# Stepwise changes to a nanobody against a carrier domain-containing protein

Target, a carrier domain-containing protein: MALTPHAAGRHRVRERRSATMSTAEEISTLLVANFGTDPLAIAPEVSLRHLRLDSLALEELRLIIEDRMGVDLDDVQLSSRDTVGRLVDLVHRKAAA

Starting nanobody (numbered sequentially, not by an antibody scheme): QVQLVESGGGLVQAGGSLRLSCAASGSIFRILIMGWYRQAPGKERELVAAILAGGGTNYADSVKGRFTISRDNAKNTVYLQMNSLKPEDTAVYYCNFLVKLSPEPGRGIKSYWGKGTPVTVSS

Co-folded model of the target and the binder:
């Protein structure tokens, strides 16, 4: 019995969760892809300022996250002093609502 | 898929003016944010000016009153008019666009960068 890469429940086990990445994984991917952030520099305690995200980058990040993750962040003001962990928590709470 | 091309840089005397342009090509639904950054040798890249789709603008304190950002949506182009130039304005200038690639949510908001255009302001 041959299995194709796009079928079956065994494929889901290999992918951890077939439909989703964690909020932290999604945000890390967006930071790397859109801002060139070093993935080894991303940790929950690291501030967005340390990752060199200026005010325009923060506005872009808000819009990118809203689009990618289907959340509404209109009432969230991101600050360069926020940590990656706080950002992940904020987004996670909005995605759960 | 999307390319940004800057032009208009060069050598200019202090007190002079330059106008930078940056045009986007490729498959674009809408450009949400257009911005200009600069990086001088040995310094970090810094935001110079940004303009939102609705027309709101933001400027670094060091350029307020001297630089004006504007956009031409029909041409997918941002401009930076730089007046009263100072030697401190010497840098490579980069454009940055936040682009919506598709009307469908979830598939296409991405940030793109130009290659940079050097500006030298001589004293």
């Amino acid at each position: 019995m041959a299995l194709t890469p796009h079928a079956a429940g065994r494929h889901r086990v290999r992918e951890r969760r077939s439909a989703t990445m964690s909020t932290a994984e999604e945000i890390s991917t967006l930071l790397v892809a859109n801002f060139g952030t070093d993935p080894l520099a991303i940790a929950p305690e690291v501030s967005l300022r340390h990752l060199r995200l200026d005010s325009l980058a923060l506005e872009e990040l808000r819009l990118i996250i809203e689009d990618r993750m289907g959340v509404d962040l209109d009432d969230v003001q991101l600050s360069s002093r926020d940590t990656v962990g706080r950002l992940v928590d904020l987004v996670h709470r909005k995605a759960a609502a | 898929q999307v390319q940004l091309v800057e032009s208009g840089g060069g050598l200019v005397q202090a007190g002079g003016s330059l106008r930078l342009s940056c045009a986007a090509s490729g498959s674009i639904f809408r450009i949400l944010i257009m911005g200009w950054y600069r990086q001088a040798p040995g310094k970090e890249r810094e935001l110079v000016a940004a303009i939102l789709a609705g027309g709101g603008t933001n400027y670094a304190d060091s350029v307020k009153g001297r630089f004006t950002i504007s956009r031409d949506n029909a041409k997918n182009t941002v401009y930076l008019q730089m007046n009263s130039l100072k030697p401190e304005d010497t840098a490579v200038y980069y454009c940055n666009f936040l682009v919506k690639l598709s009307p469908e949510p979830g598939r296409g908001i991405k940030s793109y960068w130009g290659k940079g255009t050097p500006v030298t302001v001589s004293s």

Every structure here, and every gain, loss or tie, is a computational estimate rather than a measurement.

## 1. L98Q and S111D

Both changes fall in the binder's CDR3. L98 rests against the target's E60, L63 and I64, while S111 hydrogen-bonds to the target's E60 and, through its backbone, to N34.

A quick pass predicts that the pair badly hurts binding. The variant cannot be placed reliably, so its contacts are unknown. A polar glutamine beside hydrophobic residues could be responsible, as could a negative charge beside E60. The starting design remains the running best.

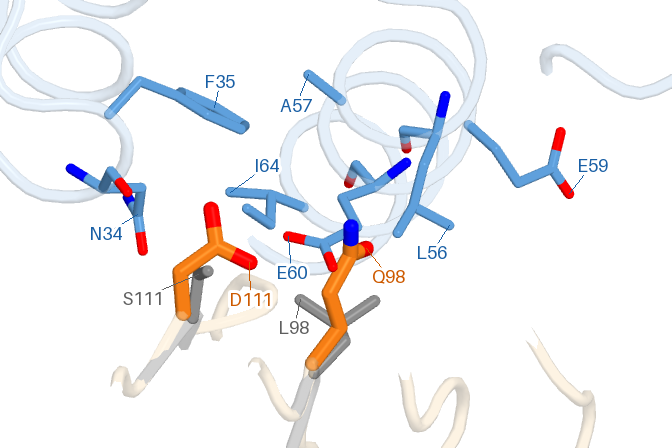
L98Q and S111D overlaid on the earlier pose near target N34, E60 and I64, with old side chains gray, new ones orange and target residues blue. Here and below, any dashes link polar atoms that lie close in one sampled model; the description keeps to bonds found in a majority of the models.

## 2. A50V and K100H

The binder's A50, in CDR2, touches the target's L56. K100, in CDR3, only grazes the target's D67.

These changes seem to hurt predicted binding severely and are dropped. No dependable pose emerges. Valine may crowd L56, and histidine gives up most of lysine's positive charge near an aspartate, but the two effects cannot be separated.

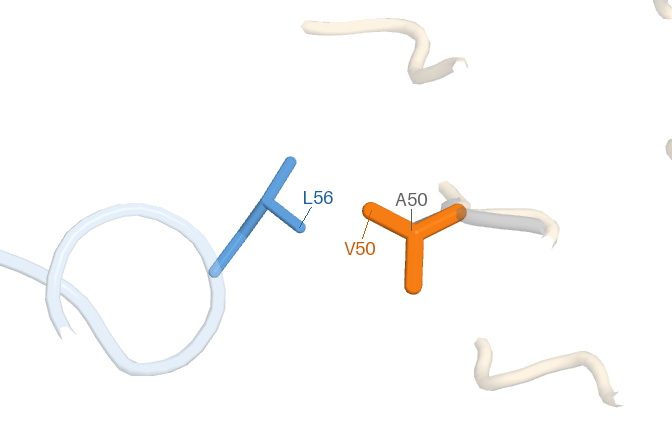
A50V overlaid on the earlier pose beside target L56.

## 3. L98A

This step shortens only the binder's L98, which lies against the target's E60, L63 and I64.

Against the target, the L98A variant is predicted to perform far worse than the running best, so leucine stays. The modelled placement is uncertain. Alanine's lone methyl group probably leaves too much of this helical surface uncovered.

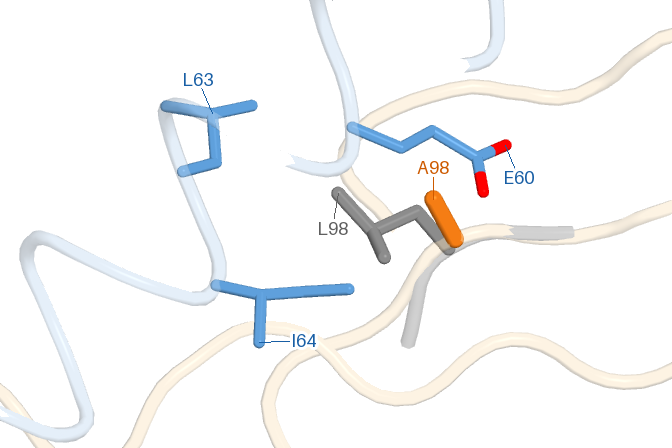
L98A overlaid on the earlier pose near target E60, L63 and I64.

## 4. E104S and S111D

The binder's E104, in CDR3, has no lasting contact with the target. S111 hydrogen-bonds to the target's N34 and E60.

In simulations of the complex, this variant is predicted to bind less favorably than the running best and is set aside. Its pose is unresolved. Repulsion between D111 and E60 is a plausible cause, and would also fit step 1, although neither step tests S111D alone.

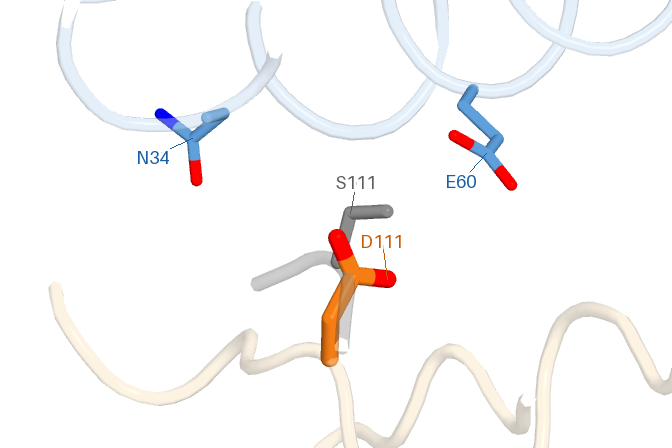
S111D beside target N34 and E60.

## 5. L98S and E104D

Serine replaces the binder leucine that covers the target's E60, L63 and I64. Aspartate shortens E104, which has no regular partner on the target.

A first look predicts a large loss of binding, and neither change is kept. No trustworthy pose is found. Since E104D preserves the charge, suspicion falls on the small serine, in line with the alanine result.

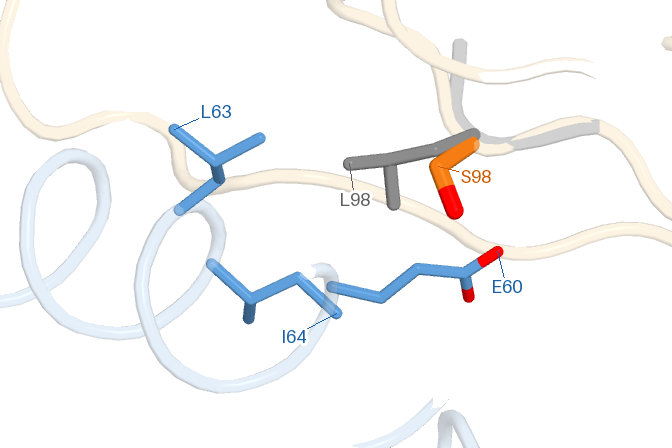
L98S overlaid on the earlier pose near target E60, L63 and I64.

## 6. A53G, N96H and I109V

The binder's A53, in CDR2, makes no steady contact. In CDR3, N96 skims the target's L56 and E60, while I109 lies against I64 and D67 and hydrogen-bonds to D67 through its backbone.

The three changes seem to help predicted binding, and together they form the new running best. H96 presses against E60 and hydrogen-bonds to it, V109 keeps the isoleucine's contacts, and G53 stays clear of the target. Elsewhere, the binder's K100 gains a salt bridge with D67, while S111 loses its bond to E60. Histidine's longer reach may suit the glutamate, but no single change can claim the gain.

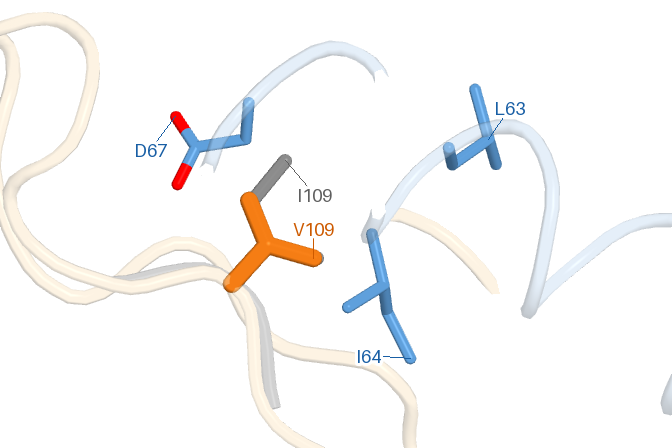
I109V beside target L63, I64 and D67.

## 7. L98T

In the updated binder, L98 still spans the target's E60, L63 and I64. Threonine is shorter and branched, with a hydroxyl group.

Against the target, the L98T variant is predicted to perform better than the running best and takes its place. T98 touches only E60, and the binder's framework L47 picks up the target's D54. These contacts do not readily explain the gain. Threonine may fit where alanine and serine did not because of its extra bulk, or because step 6 altered its surroundings.

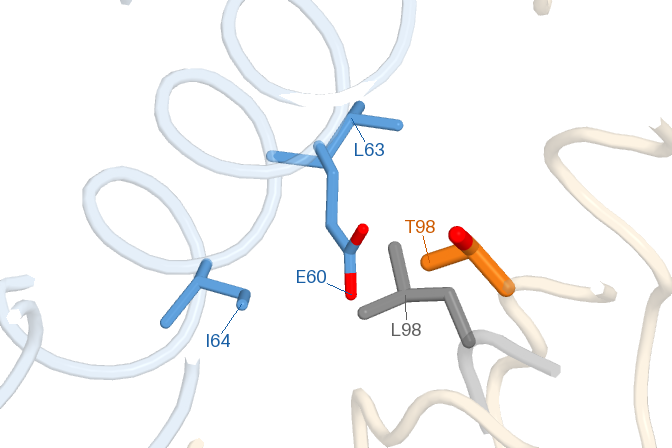
L98T beside target E60, L63 and I64.

## 8. K100V, R107I and V109A

All three positions lie in CDR3. The binder's K100 forms a salt bridge with the target's D67, R107 leans on R68, and V109 touches I64 and D67, with a backbone hydrogen bond to the latter.

In simulations, this variant is predicted to bind far less favorably than the running best and is discarded. It has no reliable placement. Removing positive charges near D67 and shrinking the side chain that covers I64 could both contribute.

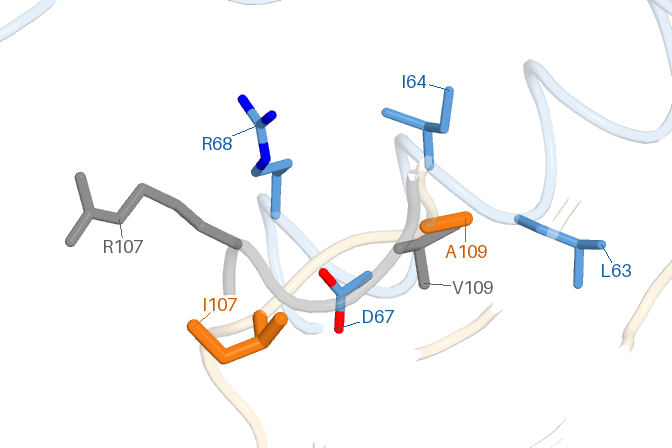
V109A and R107I overlaid on the earlier pose near target I64, D67 and R68.

## 9. A50V

This time the binder's A50, which touches the target's L56, changes alone.

A quick pass on A50V predicts much weaker binding, so alanine stays. V50 still touches L56, but the binder loses its E44 salt bridge to the target's R52, its N58 hydrogen bond to S55 and its G108 backbone bond to D67. Such scattered losses suggest that the added bulk nudges the whole nanobody out of position. This change could also account for step 2.

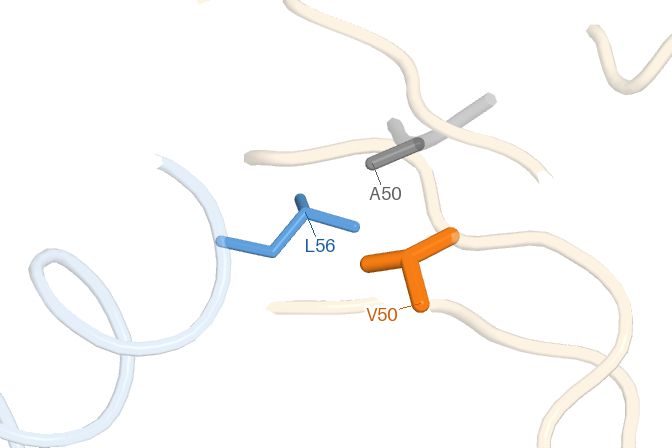
A50V beside target L56.

## 10. T98L, V109I and S111Y

The binder's T98 touches the target's E60, and V109 meets I64 and D67. S111, in the current model, again hydrogen-bonds to E60.

The combination seems to hurt predicted binding greatly and is not kept. Y111 lies against the target's N34, F35 and E60, hydrogen-bonding to E60 and the N34 backbone. L98 reaches E60 and L63, while I109 holds D67 but loses I64. Farther away, the binder's I33 leaves the target's E59, and Y37 and L47 no longer sit snugly against D54. Enlarging all three side chains may tilt the binder, at a cost that outweighs the new bonds.

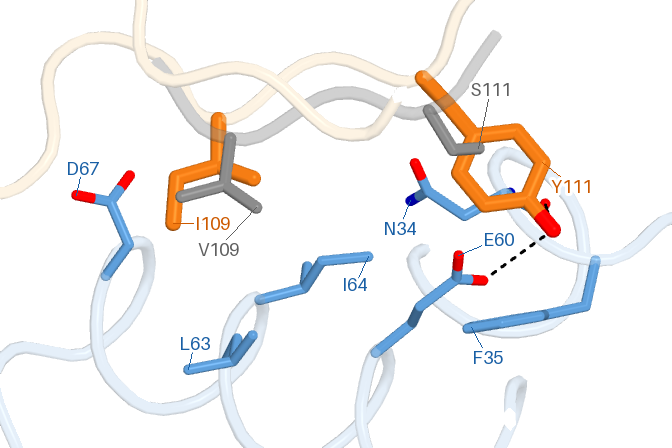
V109I and S111Y near target N34, F35, E60, I64 and D67.

## 11. S111I

Here the binder's S111 changes alone, giving up the hydroxyl that can hydrogen-bond to the target's E60.

Against the target, the S111I variant is predicted to outperform the running best, and it is carried forward. I111 nestles against the target's F35, E60 and I64, although the binder's L47 loses touch with D54. Covering the hydrophobic F35 and I64 with a side chain of moderate size is probably worth more than the serine's hydrogen bond.

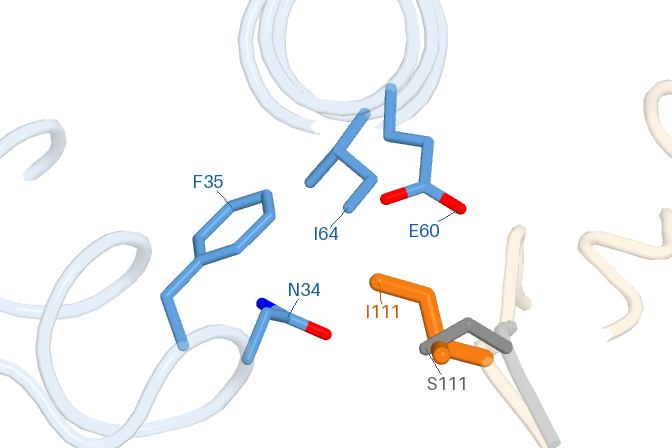
S111I beside target N34, F35, E60 and I64.

## 12. T98D, G106D and R107E

The binder's T98 now hydrogen-bonds to the target's E60. G106, in CDR3, makes backbone hydrogen bonds with the target's D67, which R107 merely brushes.

In simulations, this variant is predicted to bind much less favorably than the running best, which stands. No credible pose appears. Each change adds an acidic group near E60 or D67, so charge repulsion is the likely explanation, though its division among them is unknown.

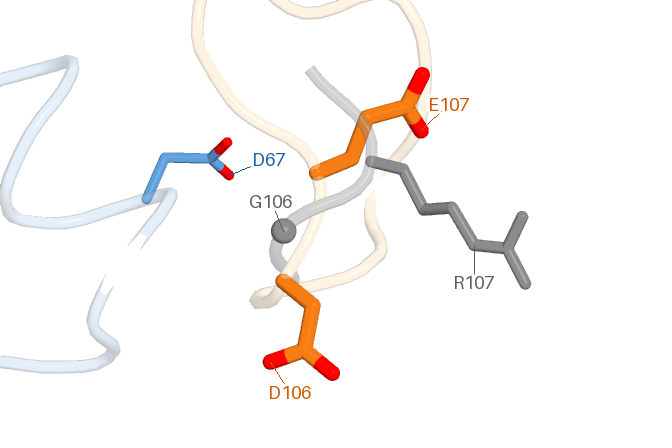
G106D and R107E overlaid on the earlier pose near target D67.

## 13. I33K

The binder's I33, in CDR1, sits against the target's L56, E59, E60 and L63, a mix of leucines and glutamates.

A first look at I33K predicts a steep drop in binding, so isoleucine stays. The complex cannot be modelled with confidence. Lysine might pair with the glutamates, but burying its charge against the leucines probably costs more.

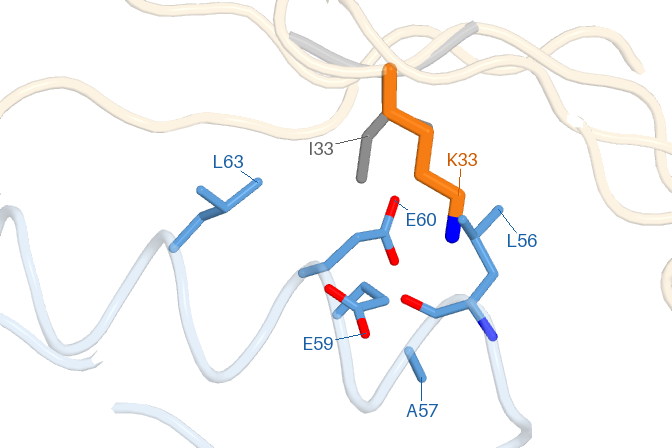
I33K overlaid on the earlier pose near target L56, E59, E60 and L63.

## 14. G106S, V109L and I111N

The binder's G106 and V109 both hydrogen-bond to the target's D67 through their backbones. V109 also touches I64 and D67, and I111 covers F35, E60 and I64.

These changes seem to hurt predicted binding heavily, and all are dropped. The pose is again uncertain. Polar asparagine would likely undo the hydrophobic contact gained in step 11, and leucine may fit poorly in valine's space.

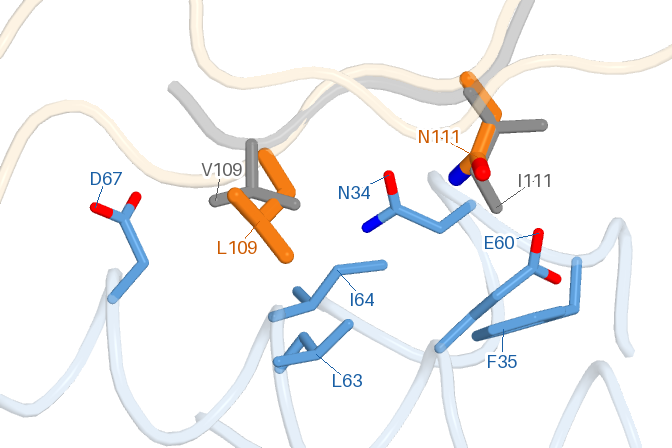
V109L and I111N overlaid on the earlier pose near target F35, E60, I64 and D67.

## 15. G106S and R107F

The binder's G106 holds the target's D67 by backbone hydrogen bonds, while R107 makes only glancing contact with it.

Against the target, this variant is predicted to perform on par with the running best, which is retained. S106 preserves the backbone bonds, and F107 rests on the target's R68. Bonds made by the main chain can evidently survive a small side-chain addition. This suggests that the loss in step 14 came mainly from positions 109 or 111.

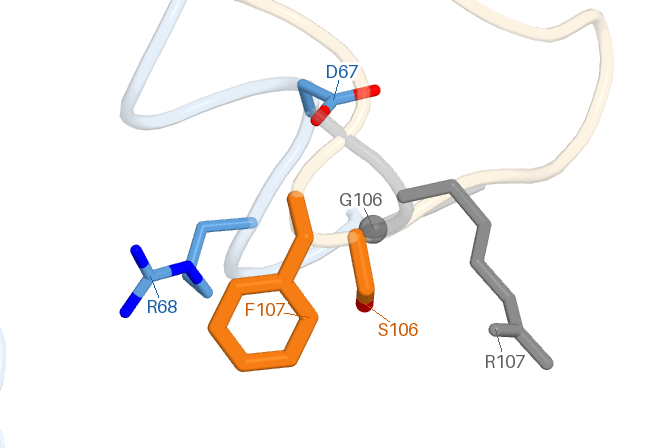
G106S and R107F near target D67 and R68, with the old binder overlaid on the new pose.

## 16. T98L and E104R

The binder's T98 hydrogen-bonds to the target's E60, and E104 just brushes D67.

In simulations, this variant is predicted to bind more favorably than the running best and replaces it. L98 again covers the target's E60, L63 and I64, while R104 finds no steady partner. The binder's I111 adds contact with N34, and its L32 loses contact with L63. Leucine may now complement I111 over I64, and arginine may attract the acidic surface from a distance. With both changes made together, leucine is not shown to beat threonine.

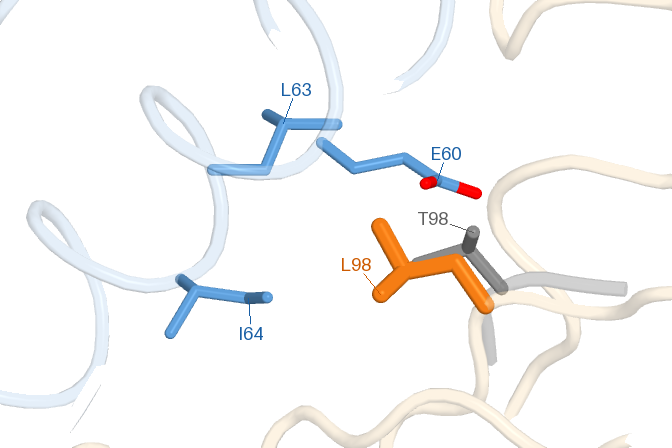
T98L beside target E60, L63 and I64.

## 17. I33L and L52I

The binder's I33 now touches the target's L56 and L63. L52, in CDR2, grazes L56.

A quick pass predicts that this pair hurts binding, so it is not adopted. L33 reaches the target's E59 and E60 as well as both leucines, I52 has no lasting contact, and the binder's L47 regains D54. The broader contacts do not explain the decline, though the altered branching may fit less comfortably.

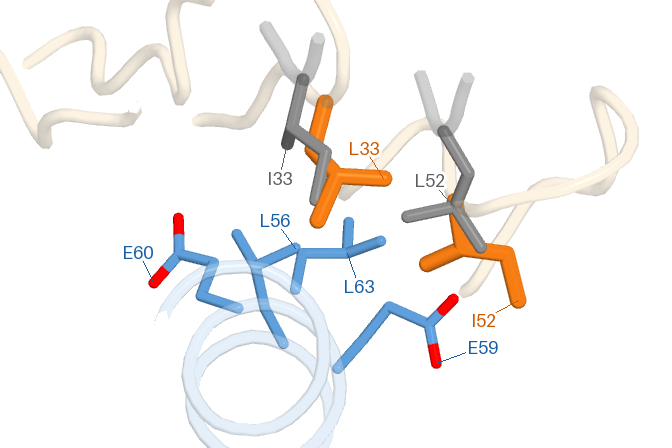
I33L and L52I near target L56, E59, E60 and L63.

## What the predictions favor

The overall best design comes from step 16. It carries A53G, N96H, E104R, I109V and S111I, with leucine restored at 98. It is predicted to bind far better than the start, with a confidently modelled interface.

Final nanobody: QVQLVESGGGLVQAGGSLRLSCAASGSIFRILIMGWYRQAPGKERELVAAILGGGGTNYADSVKGRFTISRDNAKNTVYLQMNSLKPEDTAVYYCHFLVKLSPRPGRGVKIYWGKGTPVTVSS

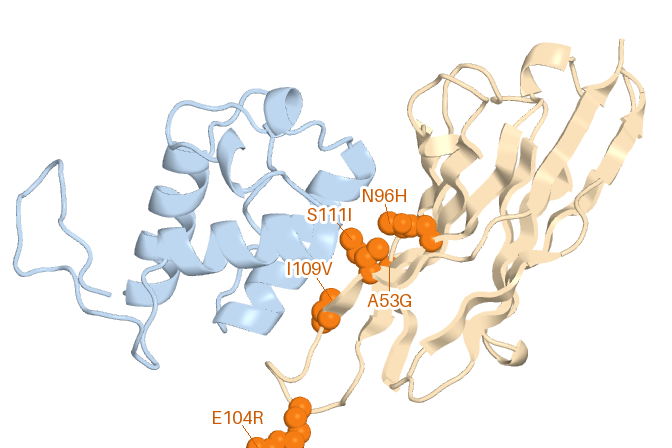
The final complex, with the target pale blue, the binder pale orange and side chains that differ from the start shown as orange spheres.

Around the target's L56, the predictions favor a close hydrophobic fit from the binder's I33, Y37, L47 and a small A50. Beside it, framework residues supply polar anchors: Y37 hydrogen-bonds to the target's D54, and E44 forms a salt bridge with R52.

Over the target's F35, L63 and I64, they favor medium-sized aliphatic side chains, as in the binder's L98, V109 and I111. Threonine also serves at 98 in a design carrying H96. The target's E60 is met by a hydrogen bond from H96, and its D67 by a salt bridge from K100 and the backbone of G106, G108 and V109. Positions 106 and 107 tolerate at least a serine and phenylalanine pair.

The predictions argue against extra bulk at 50, lysine at 33 and alanine at 98. With less certainty, because the changes came in groups, they also disfavor acidic side chains facing E60 or D67, loss of the charge at 100, and enlarging several neighboring CDR3 residues at once.